Mutations in a minibinder against immunity protein 10

The target was immunity protein 10 of a polymorphic toxin system from Betaproteobacteria, possibly a single domain of it. The site comprised a face of β-strands and the adjoining loops, with aromatic, aliphatic and charged side chains.

Target sequence: MHLHTKISFSAFDERYEMAFLYCYDKQKNYCFSLSRLPDEDYIEIMVLDQVIHRVQDLDFRLQADNILVCLDNATAAELDHIAEYRIQFQLPEESRDSLIAALQAIFAGKQGLQIDGTYLTK

Starting binder sequence: MKINLEKLTEEEQVEEFKELVKRADEAIEDKDISPEEKEELGDLFKEFLKVADNVDPEFGAAIYIVVYKLGKDLGISLN

The 79-residue binder met the site through helix 3, helix 1 and its C-terminal loop. All structures and changes in binding were computed, and none was checked by experiment. Each candidate was made from the best design so far, the parent, and compared with it. Mutations always refer to the binder.

Grafting Glu58→Ser + Phe59→Ile + Lys69→Trp onto the starting design loosened its predicted grip. In helix 3, Glu58 had lain near the like-charged target Asp13, Phe59 against target Tyr16, and Lys69 in salt bridges with target Glu40 and Glu44. No reliable pose emerged, but losing the aromatic packing and charge pairing may have outweighed any relief of repulsion.

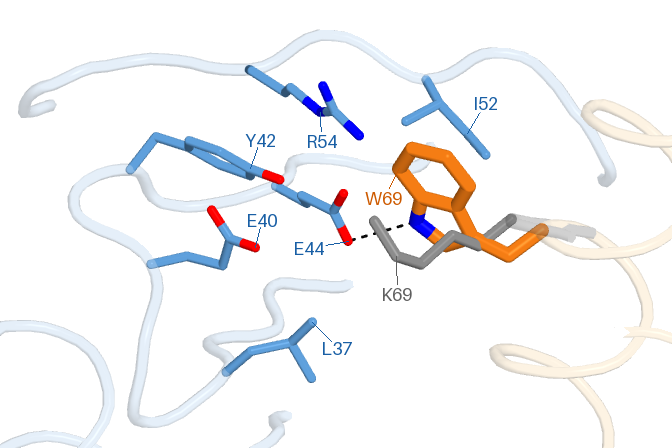
Lys69→Trp near target Glu40, Glu44 and Arg54, with the old side chain gray, the new one orange and target residues blue. Only one of the repeated predictions is pictured each time, with dashes for its possible hydrogen bonds; the discussion ignores those that don't recur across predictions.

Ala61→Trp made the binder a much poorer predicted partner for the target. Ala61, in helix 3, had rested on target Phe20 and Tyr22, and the candidate could not be placed with confidence. A methyl group lying against these rings probably left no room for an indole.

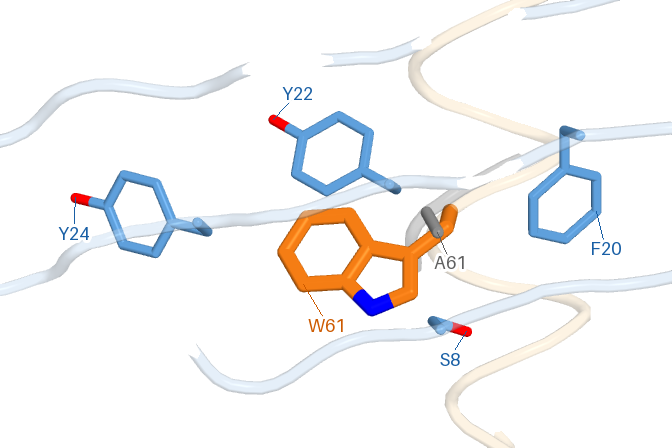
Ala61→Trp with target Ser8, Phe20, Tyr22 and Tyr24.

With Ala61→Leu + Tyr64→Gln + Asp73→Phe, binding was expected to be far poorer. In the parent, Tyr64 lay against target Tyr22 and Asp73 paired with target Arg54, both from helix 3. The new pose was uncertain, and crowding at position 61 was only one possible cause.

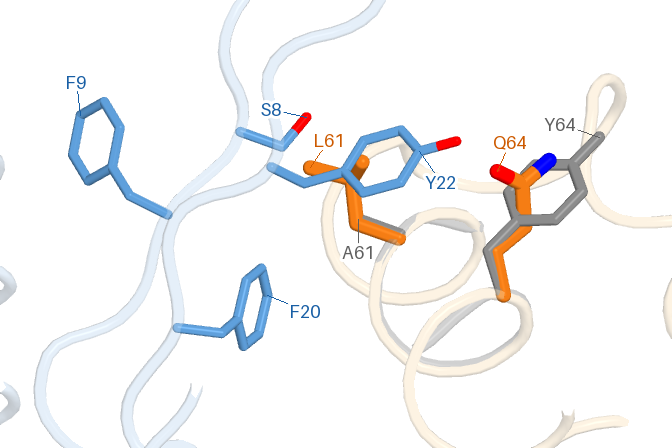
Ala61→Leu + Tyr64→Gln, laid onto the parent's pose, near target Phe20 and Tyr22.

The binder bearing Ala62→Thr + Lys69→Glu + Ser77→His was predicted to perform like the parent, which was retained. Thr62, in helix 3, kept the packing on target Tyr16 and added a hydrogen bond to target Asp13. Glu69 reversed the lysine's electrostatics, pairing with target Arg54 while lying near the like-charged Glu44, and binder Asp73 lost its bridge to that arginine. Loop position 77 only grazed target Gln50 either way. Gains and losses may have canceled.

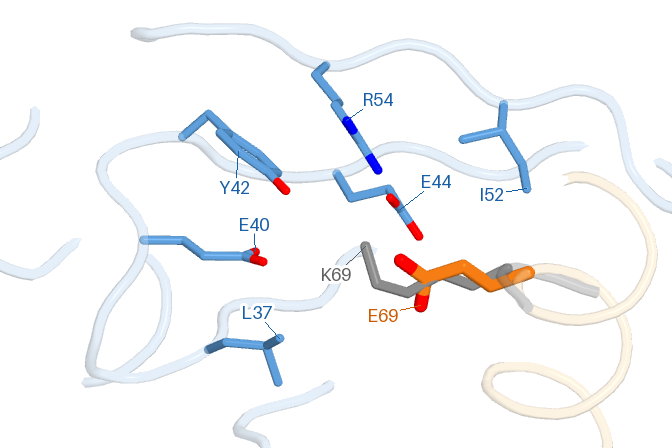
Lys69→Glu with target Glu40, Glu44 and Arg54.

Predicted binding under Tyr64→Lys + Asp73→Tyr was improved, and this candidate became the parent. Lys64 still packed against target Tyr22. Tyr73 replaced the salt bridge with hydrogen bonds to target Glu44 and Arg54, a role suited to a hydroxyl that can both donate and accept. Binder Lys69 no longer sat near the like-charged arginine, and binder Ile65, Lys69 and Leu78 gained packing on target Met46, Ile52 and Gln50, respectively. Neither mutation was tested alone.

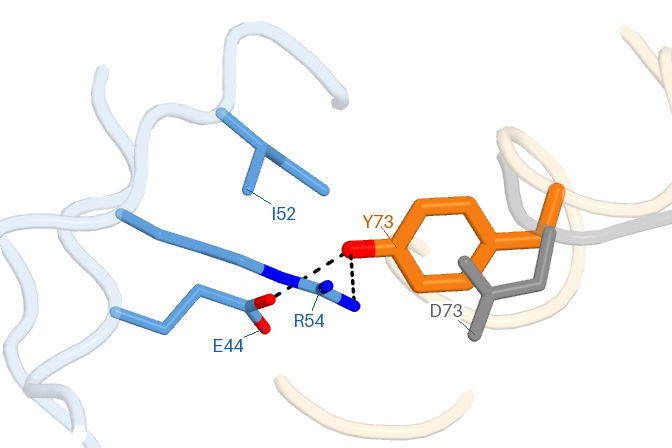
Asp73→Tyr with target Glu44, Ile52 and Arg54.

Adding Glu58→Ile + Ile76→Val left the predicted grip about the same, and the pair was not kept. Ile58 exchanged the unfavorable charge near target Asp13 for packing on target Tyr16 and Phe20, while Val76 preserved the loop's backbone hydrogen bond to target Gln50. However, Val14 and Phe17 in binder helix 1 lost contact with target Arg15 and Tyr16, possibly offsetting the gain.

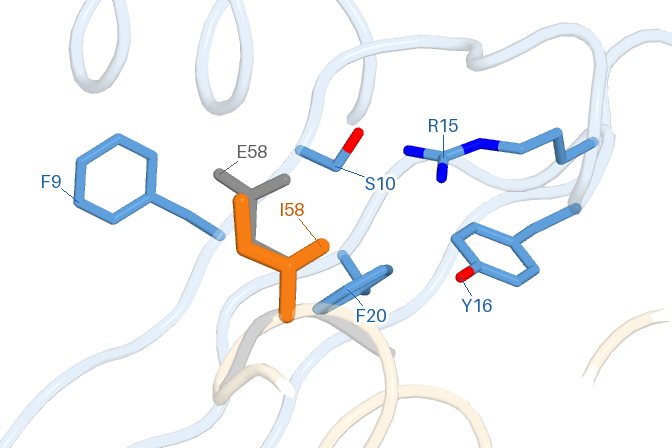
Glu58→Ile near target Arg15, Tyr16 and Phe20.

Glu58→Val + Phe59→Trp + Ala62→Arg made the binder engage the target better in the prediction, and all three were carried forward. Val58 removed the acid near target Asp13 and packed on target Phe20, and Trp59 offered a larger ring to target Tyr16. Arg62 kept the alanine's contacts with both aromatics and hydrogen-bonded to the backbone of target Met18. Binder Val14 shifted from target Arg15 to Tyr16, and binder Lys18 and Leu78 lost some packing. This candidate alone could not show which mutation helped.

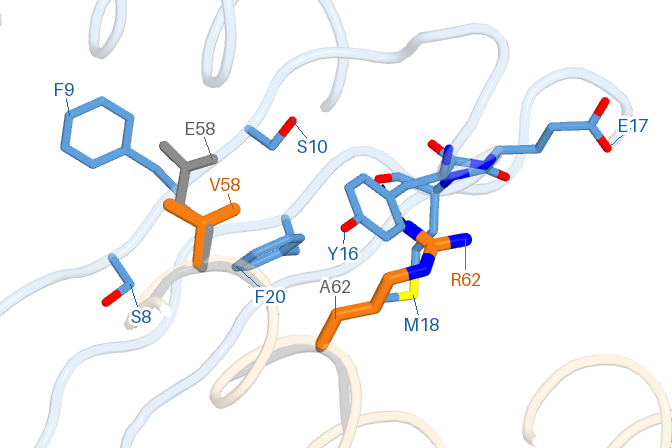
Ala62→Arg + Glu58→Val near target Tyr16, Met18 and Phe20.

When Ile65→Met + Leu78→Asn was introduced, the model indicated much weaker binding and gave no dependable pose. Ile65, in the middle of helix 3, had nestled among target Met18, Phe20, Tyr22, Ser33 and Met46, while Leu78 had bonded to target Gln50 through the backbone. Flexible methionine may have filled that largely hydrophobic patch less well than branched isoleucine, although the loop mutation could also have contributed.

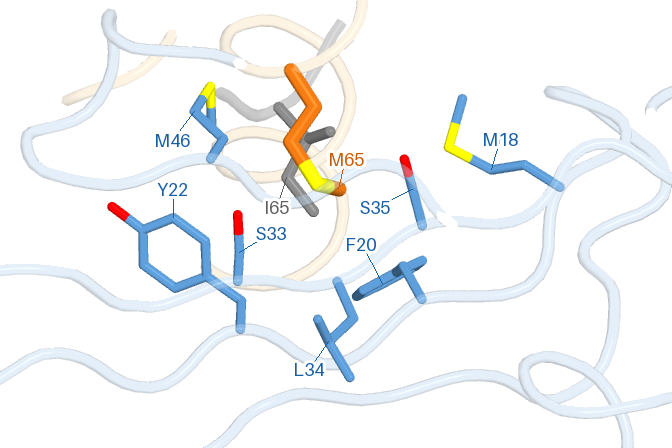
Ile65→Met among target Met18, Phe20, Tyr22, Ser33 and Met46.

The candidate carrying Val58→Asn + Arg62→Pro fell far below the parent in predicted binding. Asn58 traded packing on target Phe20 for a backbone hydrogen bond to target Arg15. Pro62 still touched target Tyr16 and Phe20 but lost the bond to Met18. Despite new contacts elsewhere, binder Ala61 and Ile65 came away from target Phe20 and Met46, respectively. Proline lacks an amide hydrogen and may have distorted the helix.

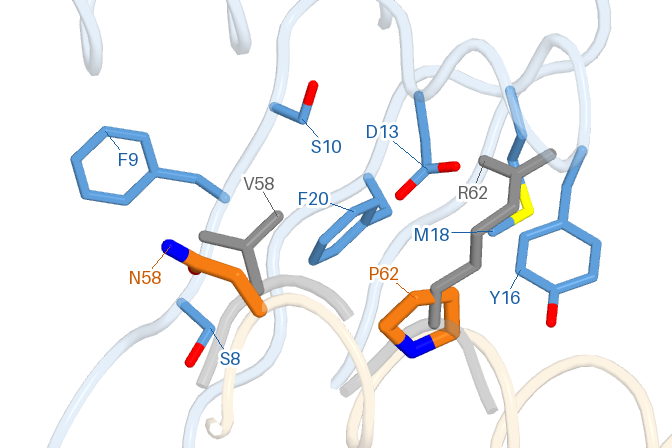
Arg62→Pro + Val58→Asn near target Tyr16, Met18 and Phe20.

Modelled binding under Val58→Trp was impaired. The valine had packed on target Phe20, whereas the tryptophan lay against target Ser8 and Phe9. The larger ring apparently did not fit the valine's place, and its new contacts did not compensate.

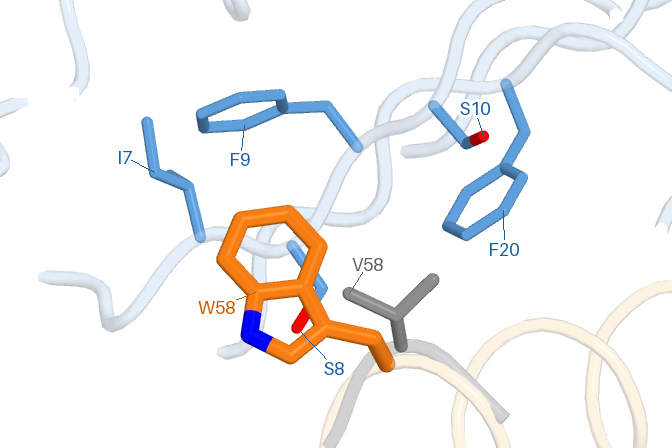
Val58→Trp with target Ser8, Phe9 and Phe20.

Placing Val14→Glu in the parent left its computed hold essentially unchanged, and the mutation was not adopted. This helix 1 position gave up packing on target Tyr16 for packing and a salt bridge with target Arg15. Binder Glu10 lost its own bridge to that arginine, so one acid seemed simply to replace another. Binder Arg62 also lost its bond to target Met18, while Leu78 regained packing on target Gln50.

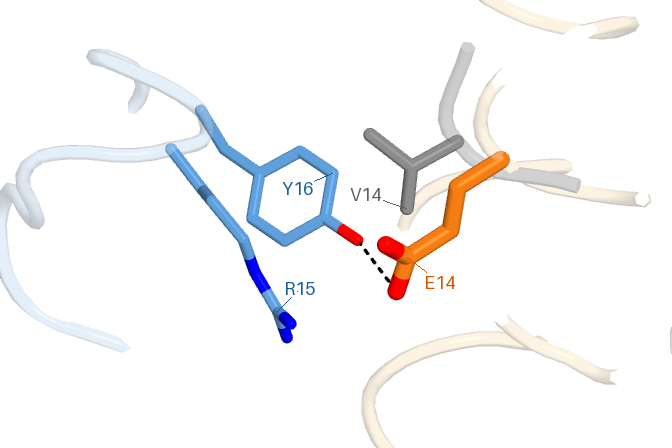
Val14→Glu with target Arg15 and Tyr16.

Ala61→Ile + Lys69→Pro made predicted binding far worse. Ile61 still touched target Phe20 and Tyr22, and Pro69 packed on target Glu44, Met46 and Ile52, but the salt bridge to Glu44 was gone. Binder Lys64 and Ile65 lost contact with target Tyr22 and Ser33, respectively. Added bulk at position 61, a helix disturbed by proline, or both could have unseated these neighbors.

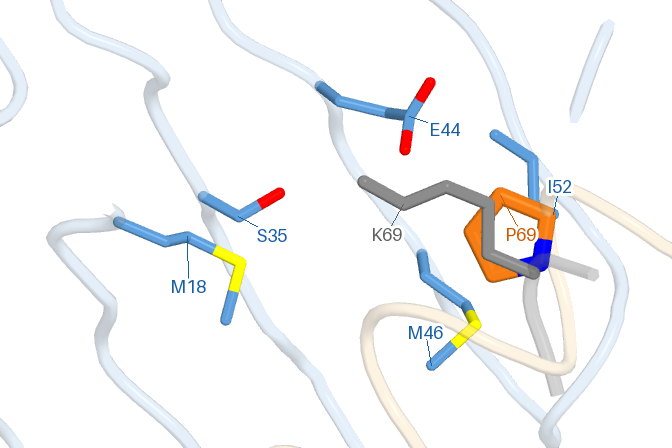
Lys69→Pro near target Glu44, Met46 and Ile52.

With Glu10→Gln + Ile65→His + Tyr68→Ser, binding was expected to be much poorer. Glu10, in helix 1, had paired with target Arg15 and hydrogen-bonded to target Tyr16. Tyr68, in helix 3, had covered target Met46, Asp49 and Gln50, with a backbone hydrogen bond to the last. The candidate's position was unresolved, but removing a charge, a nonpolar anchor and a large ring together plausibly cost too much.

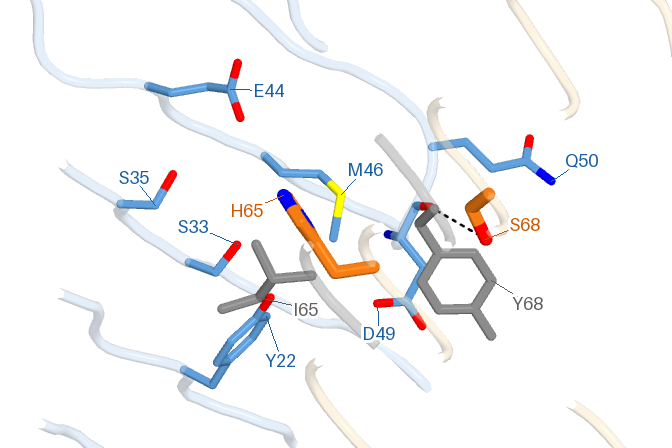
Ile65→His + Tyr68→Ser near target Tyr22, Met46, Asp49 and Gln50.

The binder bearing Val58→Ser + Ile65→Leu + Tyr68→Val was predicted to underperform the parent by a wide margin and had no convincing pose. Leucine preserved the size and hydrophobicity of Ile65 but changed its branching. The other mutations reduced the surface available to target Phe20 and to Met46, Asp49 and Gln50, so the leucine could not be singled out.

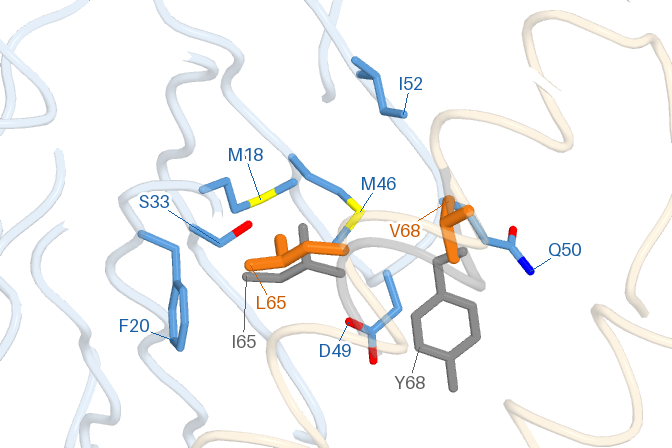
Ile65→Leu + Tyr68→Val near target Met18, Phe20, Met46 and Gln50.

Computed binding under Val58→Asp + Trp59→Tyr + Lys69→Tyr was severely impaired, and the complex could not be modelled reliably. The mutations put an acid where valine had met target Phe20, shrank the ring that had lain on target Tyr16, and removed the charge paired with target Glu44. Any of these could have contributed.

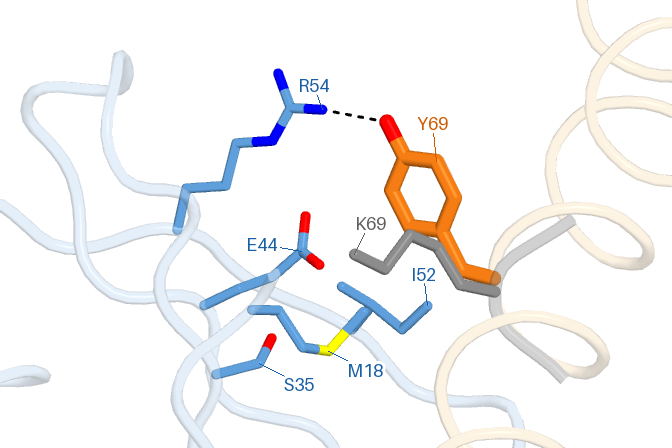
Lys69→Tyr near target Glu44, Ile52 and Arg54.

Grafting Ile65→Asn + Tyr68→Phe onto the parent greatly weakened its predicted grip, leaving the binding mode uncertain. Phenylalanine retained the ring that had covered target Met46, Asp49 and Gln50, whereas asparagine brought a polar amide to the patch around target Met18 and Phe20. The latter seemed the likelier cause, although it was not isolated.

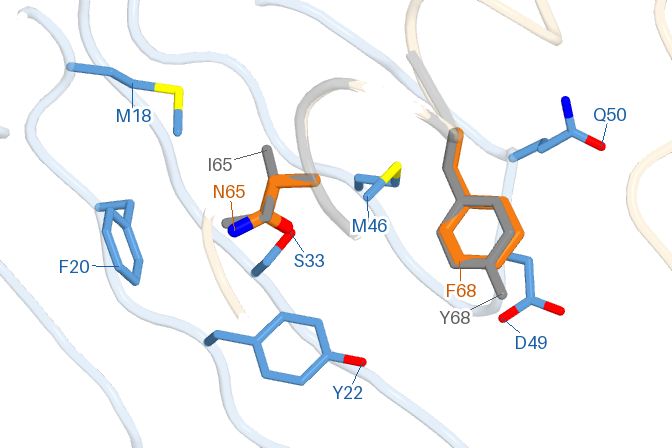
Ile65→Asn + Tyr68→Phe, laid onto the parent's pose, near target Met18, Phe20, Met46 and Gln50.

Ala61→Pro + Ile76→Ser made the modelled interaction far weaker. Pro61 kept contact with target Tyr22 but shifted from Phe20 to Ser8, to which binder Pro57 gained a backbone hydrogen bond. Binder Lys64 lost its packing on target Tyr22. Ser76 retained the backbone bond to target Gln50, so a disturbed start to helix 3 was a plausible explanation.

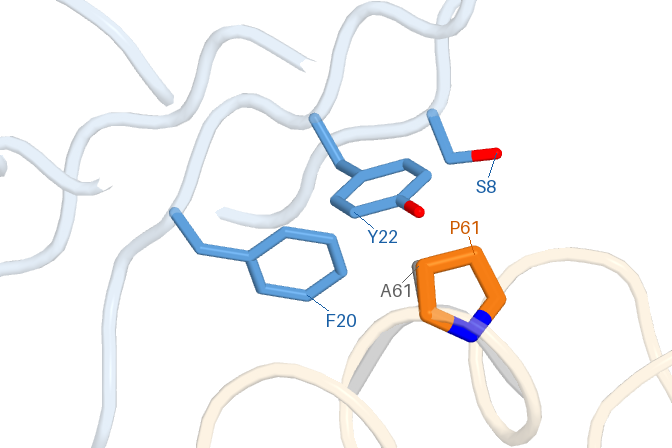
Ala61→Pro with target Ser8, Phe20 and Tyr22.

When Arg62→Ala was made, binding was expected to be better, and the candidate became the parent. The restored alanine still packed on target Tyr16 and Phe20 but gave up the bond to the Met18 backbone. Binder Val14 moved from target Tyr16 back to Arg15, and binder Lys18 regained packing on that arginine and hydrogen-bonded to the backbone of target Glu14. The smaller side chain may have let helix 1 settle against this loop. The earlier gain thus appeared to belong to Glu58→Val + Phe59→Trp.

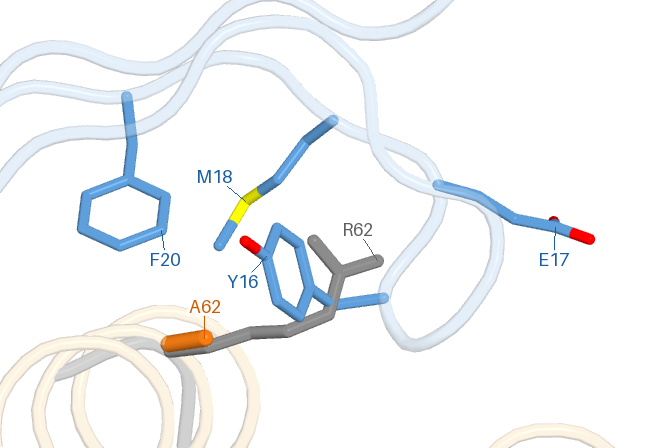
Arg62→Ala near target Tyr16, Met18 and Phe20.

The binder bearing Phe17→Val + Val66→Ala did far worse than the parent in the prediction. Phe17 in helix 1 had packed on target Tyr16, and Val66 in helix 3 on target Met18. Neither shorter replacement kept a consistent contact, and binder Lys18 lost its hold on target Glu14 and Arg15. Binder Val58 moved from target Phe20 to Tyr16 and Lys69 gained a hydrogen bond to target Ser35, apparently without making up for the lost packing.

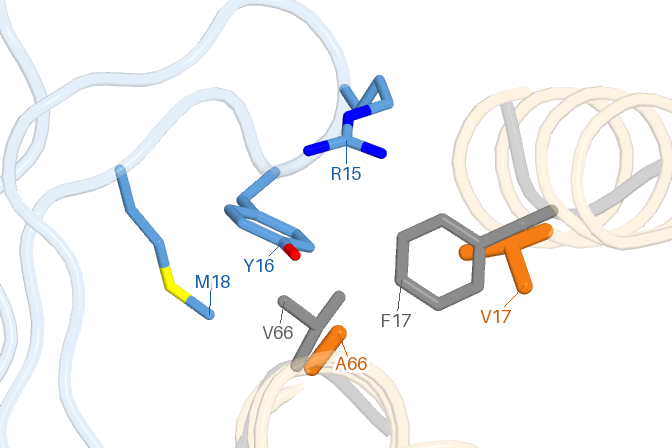
Phe17→Val + Val66→Ala with target Arg15, Tyr16 and Met18.

The best design overall was the candidate produced by Arg62→Ala. It differed from the start by Glu58→Val + Phe59→Trp + Tyr64→Lys + Asp73→Tyr, had a confidently modelled interface, and was predicted to bind far better.

Final binder sequence: MKINLEKLTEEEQVEEFKELVKRADEAIEDKDISPEEKEELGDLFKEFLKVADNVDPVWGAAIKIVVYKLGKYLGISLN

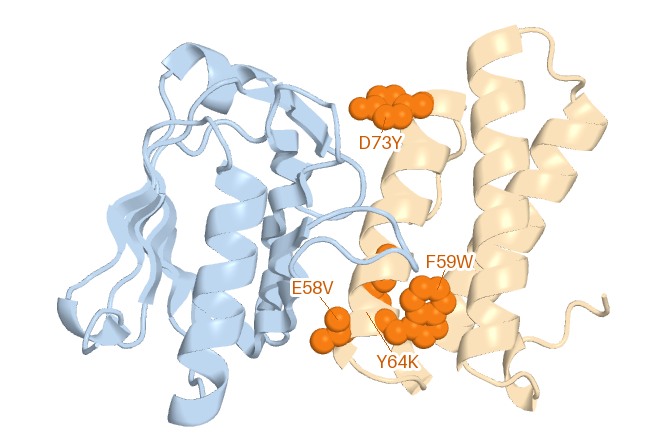
The final complex, with the target pale blue, the binder pale orange and side chains that differ from the start as orange spheres.

Overall, the predictions favored a binder whose helix 3 lay close against target Tyr16, Met18, Phe20, Tyr22 and Met46. This meant alanine at binder positions 61 and 62, a compact hydrophobic residue such as valine at 58, and isoleucine at the central position 65. The best design also covered target Tyr16 with Phe17 and Trp59, Met18 with Val66, Tyr22 with Lys64, and Met46, Asp49 and Gln50 with Tyr68. At the charged edge, the predictions favored binder Lys69 paired with target Glu44 and Tyr73 bridging target Glu44 and Arg54. Binder helix 1 supplied an acid for target Arg15, and the C-terminal loop held target Gln50 through backbone hydrogen bonds.

Tryptophan at binder position 58 or 61 and arginine at 62 were each disfavored in single-mutation comparisons. Proline within helix 3, replacement of Ile65, and smaller side chains at positions 17, 66 and 68 also appeared best avoided, although that evidence came only from combined mutations. Added salt bridges or hydrogen bonds brought little predicted benefit when existing contacts were lost in exchange.